Biochemist: The target is the bacterial small ribosomal subunit protein bS6: MRNYEIMFIVRPTLGEDEVKKVVKDFSDIITKNGGKVTKEENMGQRELAYEIKDFKSGYYFVFEVEAKDNKAIKEFDRLALINNDIVRHLITKVEE

The starting nanobody is: QVQLVESGGGLVQAGGSLRLSCAASGSISSFHEMGWYRQAPGKQRELVAVITSYGSTYYADSVEGRSTISSDNAKNTVYLQLSSLKPEDTAVYYCNAMVADDGKKFGFDEYWGQGTQVTVSS

Here is the predicted structure of the unmutated complex.
């Protein structure tokens, strides 16, 4: 089993229900592709370290993910990269 | 501190090809994303292509179908192959990298190269 930590930032202009849908959609991407979201943290709205494409803040979320391979992670990575509601994402493999 | 060194720019005739290289140096242990941006005179810097550490790629519409981004992860080097070059591809091409911020669990640092000039003659 492999463990991953995914941080992603949702653009700050979305309403609360829209943010919840984005988070659910990306959680579903993990589960549809053989992963399991073992923990979800809402880190709240935070300022970015620097302005990213007209945004100076965003809603930060963290998923802890368990999977047998990297299929779910690669699909998350692909879709987050092209999604206009995702300001940034980082995927870290947890080695311990 | 990561340093990015671009190479491979130059003068080329329309229809030609170039391969740009970007080597990351310094204390980078891994990158999360590397890519290429370009800036033509009088225009804003625009994304050209991106590759992530998990192998996802994205290409701007203006270069889709005539560019390939690839990486050599062992060397922390990213390549951009451009073909069928057009005069409108004339720009300074910048390498970009995003790496985990060693000082913060949920932060990242962004680094830019100095740029390499690509000039496409008609």
């Amino acid at each position: 089993m492999r463990n991953y930590e995914i941080m992603f930032i949702v653009r700050p202009t979305l309403g609360e229900d829209e943010v919840k849908k984005v988070v659910k959609d990306f959680s579903d991407i993990i589960t549809k592709n053989g992963g399991k979201v073992t923990k979800e943290e809402n880190m709240g709205q935070r300022e970015l370290a620097y302005e990213i494409k007209d945004f100076k803040s965003g809603y930060y979320f963290v998923f802890e993910v368990e999977a047998k391979d990297n299929k779910a992670i690669k699909e998350f990575d692909r879709l987050a990269l092209i999604n206009n509601d995702i300001v940034r994402h980082l995927i870290t493999k947890v080695e311990e | 501190q990561v340093q990015l060194v671009e190479s491979g720019g130059g003068l080329v005739q329309a229809g030609g090809s170039l391969r740009l290289s970007c080597a990351a140096s310094g204390s980078i242990s891994s990158f999360h994303e590397m890519g290429w941006y370009r800036q033509a005179p009088g225009k804003q810097r625009e994304l050209v292509a991106v590759i992530t550490s998990y192998g996802s790629t994205y290409y701007a519409d203006s270069v889709e179908g005539r560019s390939t981004i690839s990486s050599d992860n062992a060397k922390n080097t990213v390549y951009l192959q451009l073909s069928s070059l057009k005069p409108e591809d004339t720009a300074v091409y910048y390498c970009n990298a995003m790496v985990a911020d060693d000082g913060k669990k949920f932060g990242f640092d962004e680094y830019w190269g100095q740029g390499t000039q690509v000039t496409v003659s008609s």

With each chain numbered sequentially, how does it sit?

Structural biologist: Every structure and binding outcome here is computed, not measured. The binder's CDR2 lies against a target helix: T52 and S56 hydrogen-bond to D77, Y54 rests on I73, D77 and I91, and V50 and Y58 cover L81. In CDR1, H32 meets the target's L90. CDR3 spans the target's strands and a loop, with F106 on M43 and V62, and F108 and E110 against Y50 and R88.

Biochemist: The first step mutates the binder from D to P at position 102. Is that a weaker or stronger partner?

Structural biologist: Apparently neither, by prediction. Neither side chain holds a steady target contact from this CDR3 position. Some packing shifts elsewhere, to no net effect, and the parent sequence stays.

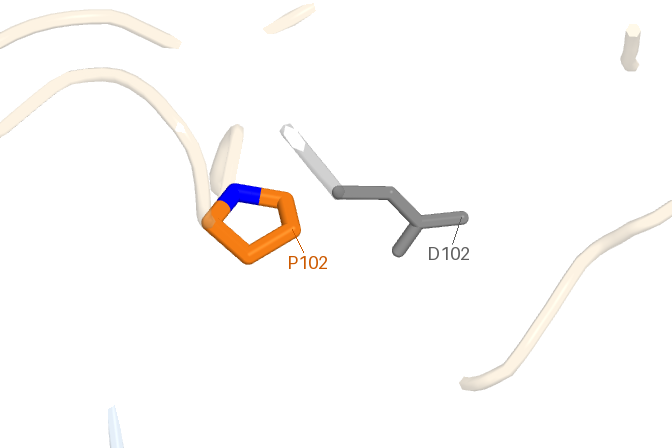
D to P at position 102, with the old binder laid onto the new pose and no target residue near enough to draw; close-ups show old side chains gray, new ones orange and target residues blue. The close-ups each come from a single predicted structure, whose polar contacts are dashed; the text follows the consensus of the predictions, so the two can differ.

Biochemist: Which way do H to F at position 32 and Y to P at position 58 push binding?

Structural biologist: Sharply downward, in the model. H32 lay on the target's L90 and Y58 on L81 and I82, but the variant has no reliable placement. Proline may distort the strand at the end of CDR2, though either mutation could be responsible.

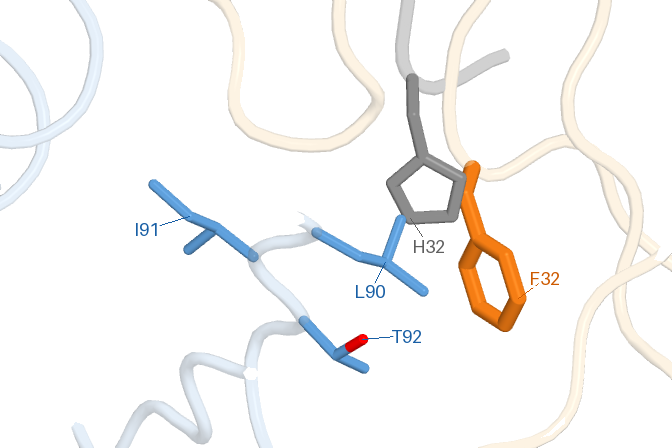
H to F at position 32, with target L90, I91 and T92.

Biochemist: Predict how H to N at position 32 shifts affinity.

Structural biologist: It is likely unchanged. Asparagine keeps the contact with the target's L90 and adds a hydrogen bond to the I91 backbone, so the ring seems dispensable. The parent keeps histidine.

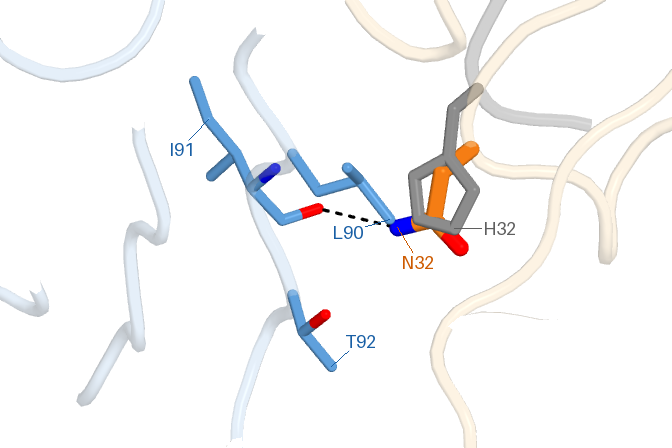
H to N at position 32, beside target L90, I91 and T92.

Biochemist: Are E to N at position 33 and T to R at position 52 likely to hurt?

Structural biologist: Yes, badly, the prediction says, and no dependable pose emerges. E33 only grazed the target's L81, whereas T52 touched it and hydrogen-bonded to D77. Arginine could pair with aspartate but may be too long here; the mutations aren't tested apart.

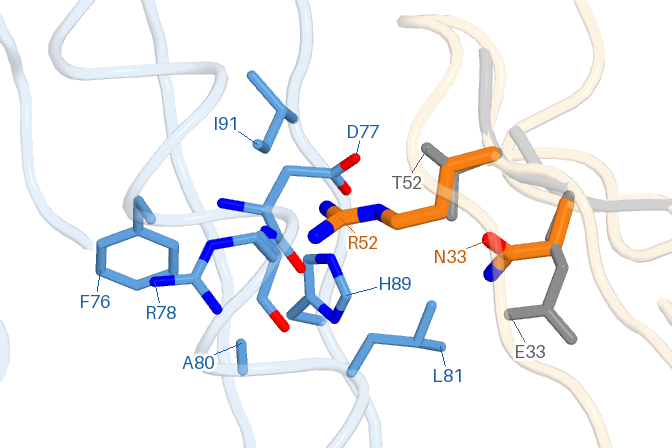
T to R at position 52 and E to N at position 33, laid onto the parent's pose near target D77, R78 and L81.

Biochemist: Would S to I at position 56 hurt the grip?

Structural biologist: Yes, it is expected to weaken binding, and the pose becomes uncertain. Serine hydrogen-bonded to the target's D77 and the R78 backbone, which isoleucine's side chain cannot do.

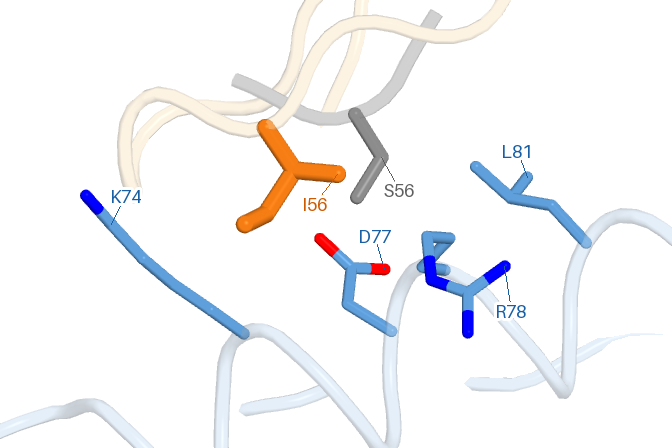
S to I at position 56, with target K74, D77, R78 and L81.

Biochemist: With Y to N at position 54, does it bind more tightly than the parent sequence?

Structural biologist: No, far less tightly, as modelled, with no convincing pose. Tyrosine bridged the target's helix at I73 and D77 and its strand at I91. Asparagine is presumably too small and polar to cover that surface.

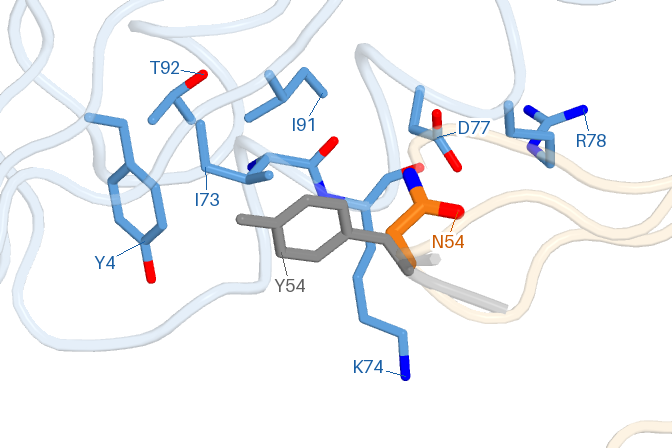
Y to N at position 54, laid onto the parent's pose by target I73, D77 and I91.

Biochemist: Does M to V at position 98 make a weaker or stronger partner?

Structural biologist: Stronger, it appears from the model, and this becomes the parent sequence. Both residues lean on the target's R88, so contacts don't explain the gain. Branched valine may steady the base of CDR3.

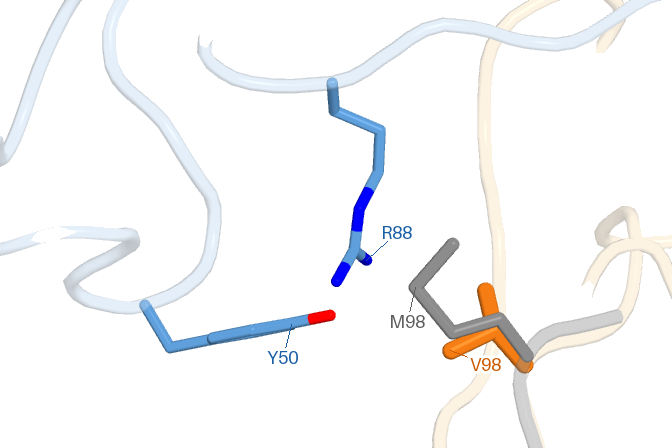
M to V at position 98, with target Y50 and R88.

Biochemist: Where do T to S at position 52 and V to P at position 98 take binding?

Structural biologist: Downward, by prediction, so both are dropped. Serine keeps the hydrogen bond to the target's D77 but loses threonine's packing there and on L81. Proline touches L90 as well as R88, and the binder's N96 and E110 gain polar links to R88. However, its S56 loses the bond to the R78 backbone and its F108 leaves Y50. Neither mutation can be singled out.

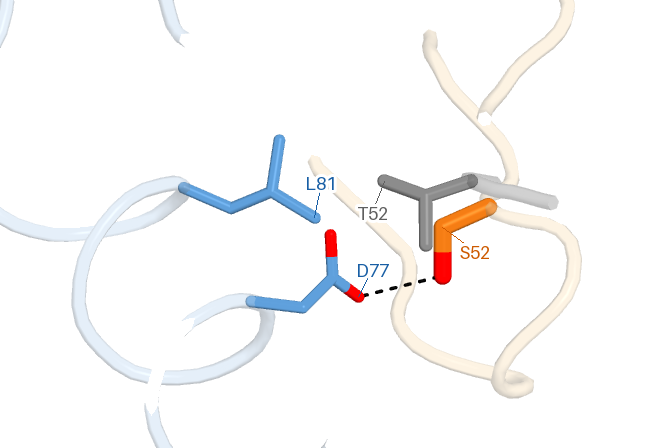
T to S at position 52, beside target D77 and L81.

Biochemist: What do you predict for K to V at position 104 with F to Y at position 106?

Structural biologist: Affinity likely rises, and both join the parent sequence. Position 104 has no lasting target contact either way. Tyrosine retains phenylalanine's packing on the target's E5, M7, M43 and V62, and adds a hydrogen bond to E5. That suits an acid bordering a hydrophobic patch, although V104 may also contribute.

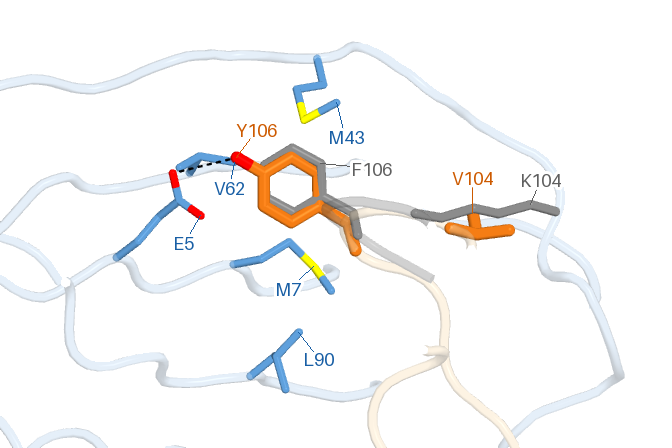
F to Y at position 106 and K to V at position 104, with target E5, M7, M43 and V62.

Biochemist: Is T to Q at position 57 with F to R at position 108 likely to do harm?

Structural biologist: Yes, the predicted harm is large, and the placement is unreliable. T57 merely brushed the target's L81, while F108 nestled against Y50, R88 and L90. A positive charge beside R88 is the more plausible cause, though it isn't isolated.

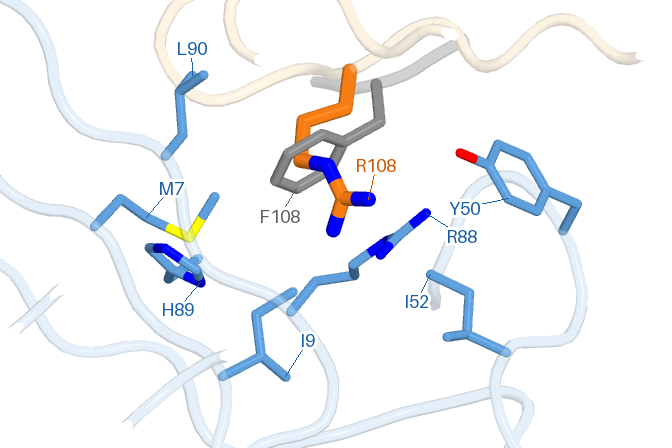
F to R at position 108, among target M7, Y50, R88 and L90.

Biochemist: Would H to N at position 32 hurt the grip of the current parent?

Structural biologist: No, computed binding holds steady. Both side chains simply rest on the target's L90, and histidine stays.

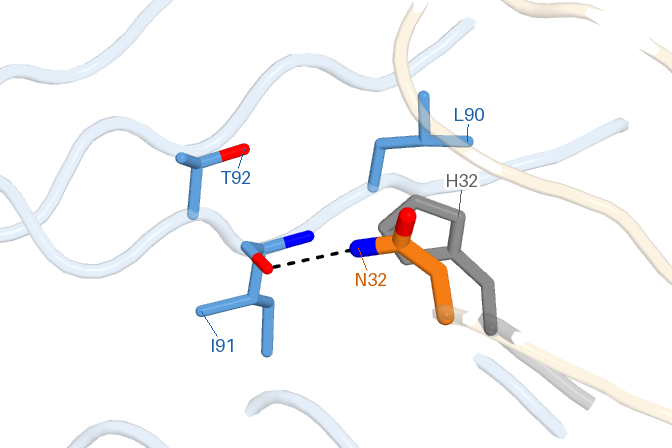
H to N at position 32, near target L90, I91 and T92.

Biochemist: Does Y to D at position 58 bind more tightly than the parent sequence?

Structural biologist: Yes, more tightly in the prediction, so it is carried forward. In the parent, tyrosine touches only the target's L81; aspartate reaches I82 too. An acid is an unexpected partner for these hydrophobic residues, so the contacts explain little, but a ring seems unnecessary.

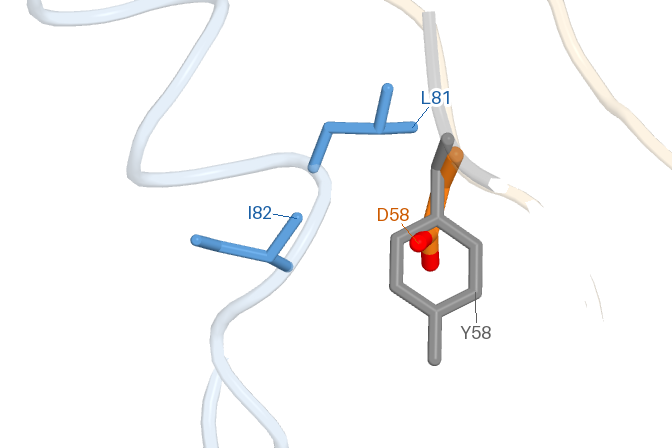
Y to D at position 58, with target L81 and I82.

Biochemist: Is the variant with T to F at position 52 weaker or stronger?

Structural biologist: Much weaker, it appears, with no trustworthy modelled pose. Phenylalanine cannot make threonine's hydrogen bond to the target's D77 and probably crowds L81. With the arginine and serine variants, this suggests a snug site for a hydroxyl plus a methyl.

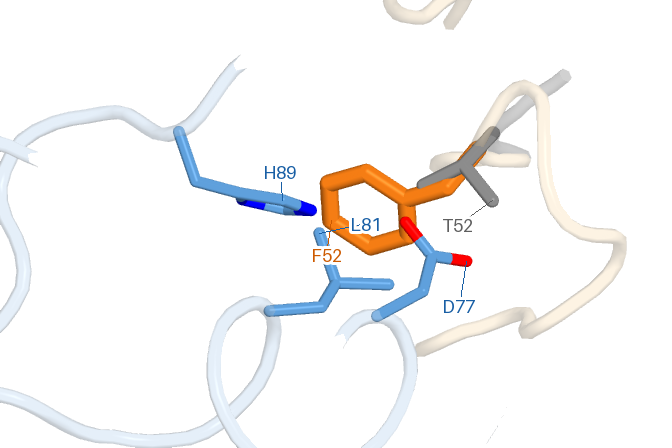
T to F at position 52, laid onto the parent's pose near target D77, L81 and H89.

Biochemist: In which direction does S to Y at position 56 push binding?

Structural biologist: Steeply downward, as computed, leaving the pose unresolved. Tyrosine has a hydroxyl, but probably too far from the main chain to reproduce serine's bonds to the target's D77 and R78.

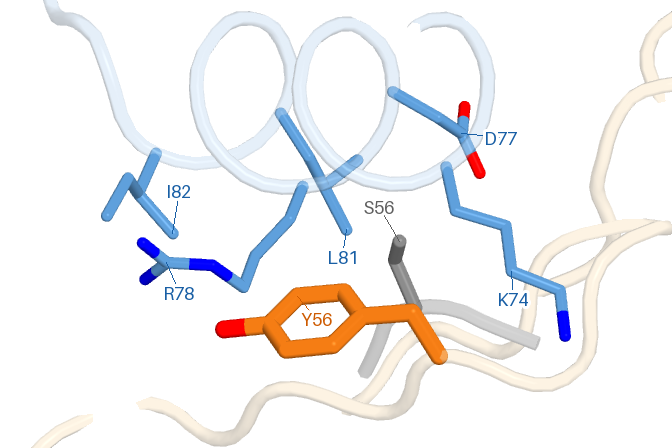
S to Y at position 56, with target D77, R78, L81 and I82.

Biochemist: How do T to N at position 57 and F to S at position 108 shift affinity?

Structural biologist: It likely drops a long way, and no credible pose remains. T57 hardly meets the target, but F108 now covers its M7, Y50, R88 and L90, a space serine cannot fill. Both variants lacking this ring suffer, though both also alter position 57.

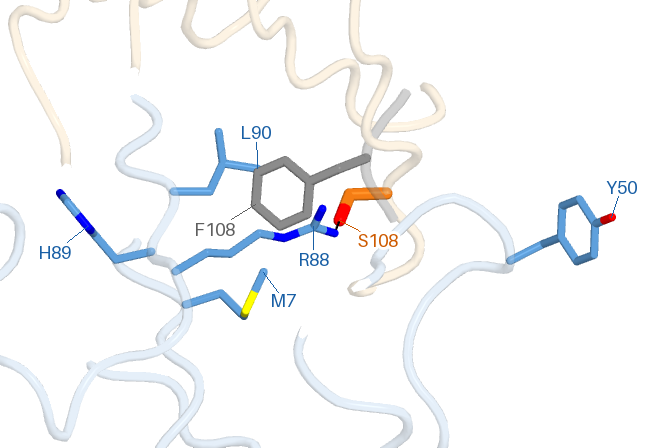
F to S at position 108, among target M7, Y50, R88 and L90.

Biochemist: Is S to R at position 56 likely to hurt the interaction?

Structural biologist: Yes, severely, in the model, which cannot place it with confidence. Arginine might pair with the target's D77, but it brings bulk and like charge next to R78, where serine fitted closely.

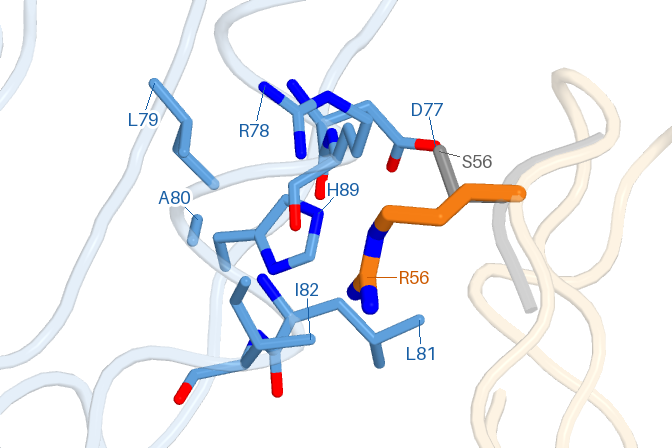
S to R at position 56, laid onto the parent's pose by target D77, R78 and L81.

Biochemist: Would S to E at position 56 hurt the grip?

Structural biologist: Yes, predicted binding weakens greatly, again without a settled pose. Glutamate would face the target's acidic D77 and cannot donate serine's hydrogen bonds. Since hydrophobic, aromatic, positive and negative replacements all lose, small size with a hydroxyl seems to be what counts.

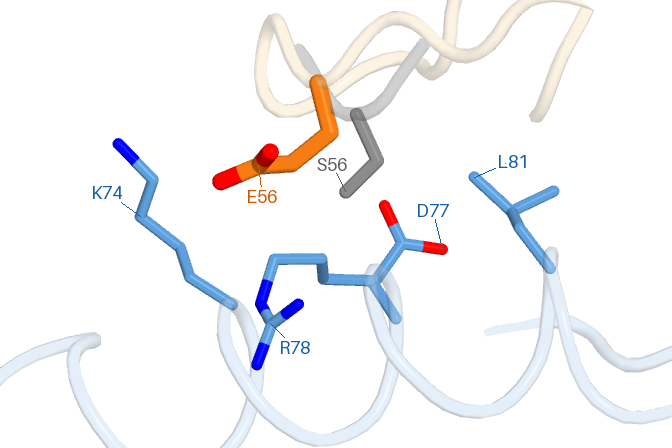
S to E at position 56, beside target K74, D77 and R78.

Biochemist: With H to N at position 32 and G to D at position 55, does it bind more tightly than the parent?

Structural biologist: Yes, it is predicted to, and both are kept. Asparagine preserves the parent's hydrogen bond to the target's H89 backbone and its contact with L90, but no longer packs against H89. Glycine skimmed D77, aspartate has no steady contact, and the binder's F108 leaves Y50. None of that explains the gain. Asparagine alone was neutral in earlier parents, which hints at D55 or the combination.

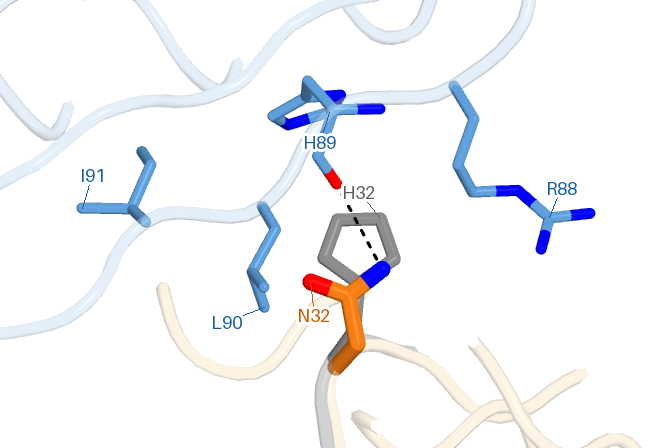
H to N at position 32, with target R88, H89, L90 and I91.

Biochemist: Which design comes out best overall?

Structural biologist: That one, with N32, D55, D58, V98, V104 and Y106. It has a confident interface and is predicted to bind far better than the start: QVQLVESGGGLVQAGGSLRLSCAASGSISSFNEMGWYRQAPGKQRELVAVITSYDSTDYADSVEGRSTISSDNAKNTVYLQLSSLKPEDTAVYYCNAVVADDGVKYGFDEYWGQGTQVTVSS

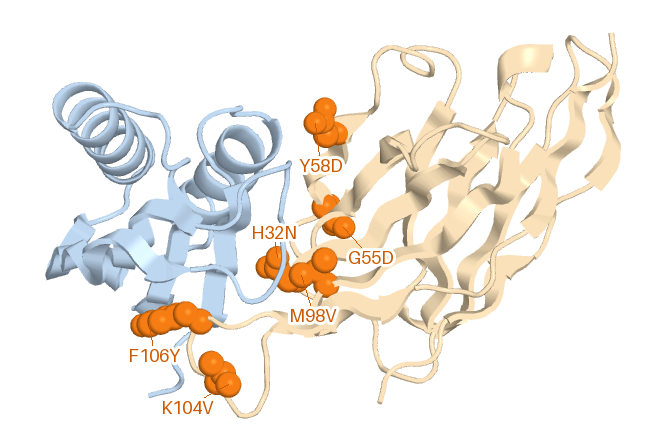
The whole final complex, with the target pale blue, the binder pale orange and side chains differing from the start as orange spheres.

Biochemist: So what does this target want from a binder?

Structural biologist: Against the target's helix, the predictions favor small hydroxyl side chains, the binder's T52 and S56, bonded to D77, with aromatic Y54 spanning I73 and I91. Over the target's strands they favor rings: Y106 on M7, M43 and V62, bonded to E5, and F108 against R88 and L90. They also prefer valine at binder position 98 and aspartate at 58, and accept histidine or asparagine at 32. They argue against bulk or charge at 52 and 56 and losing the ring at 54, and, less certainly because those mutations came in pairs, against polar replacements at 108 and proline at 58 or 98.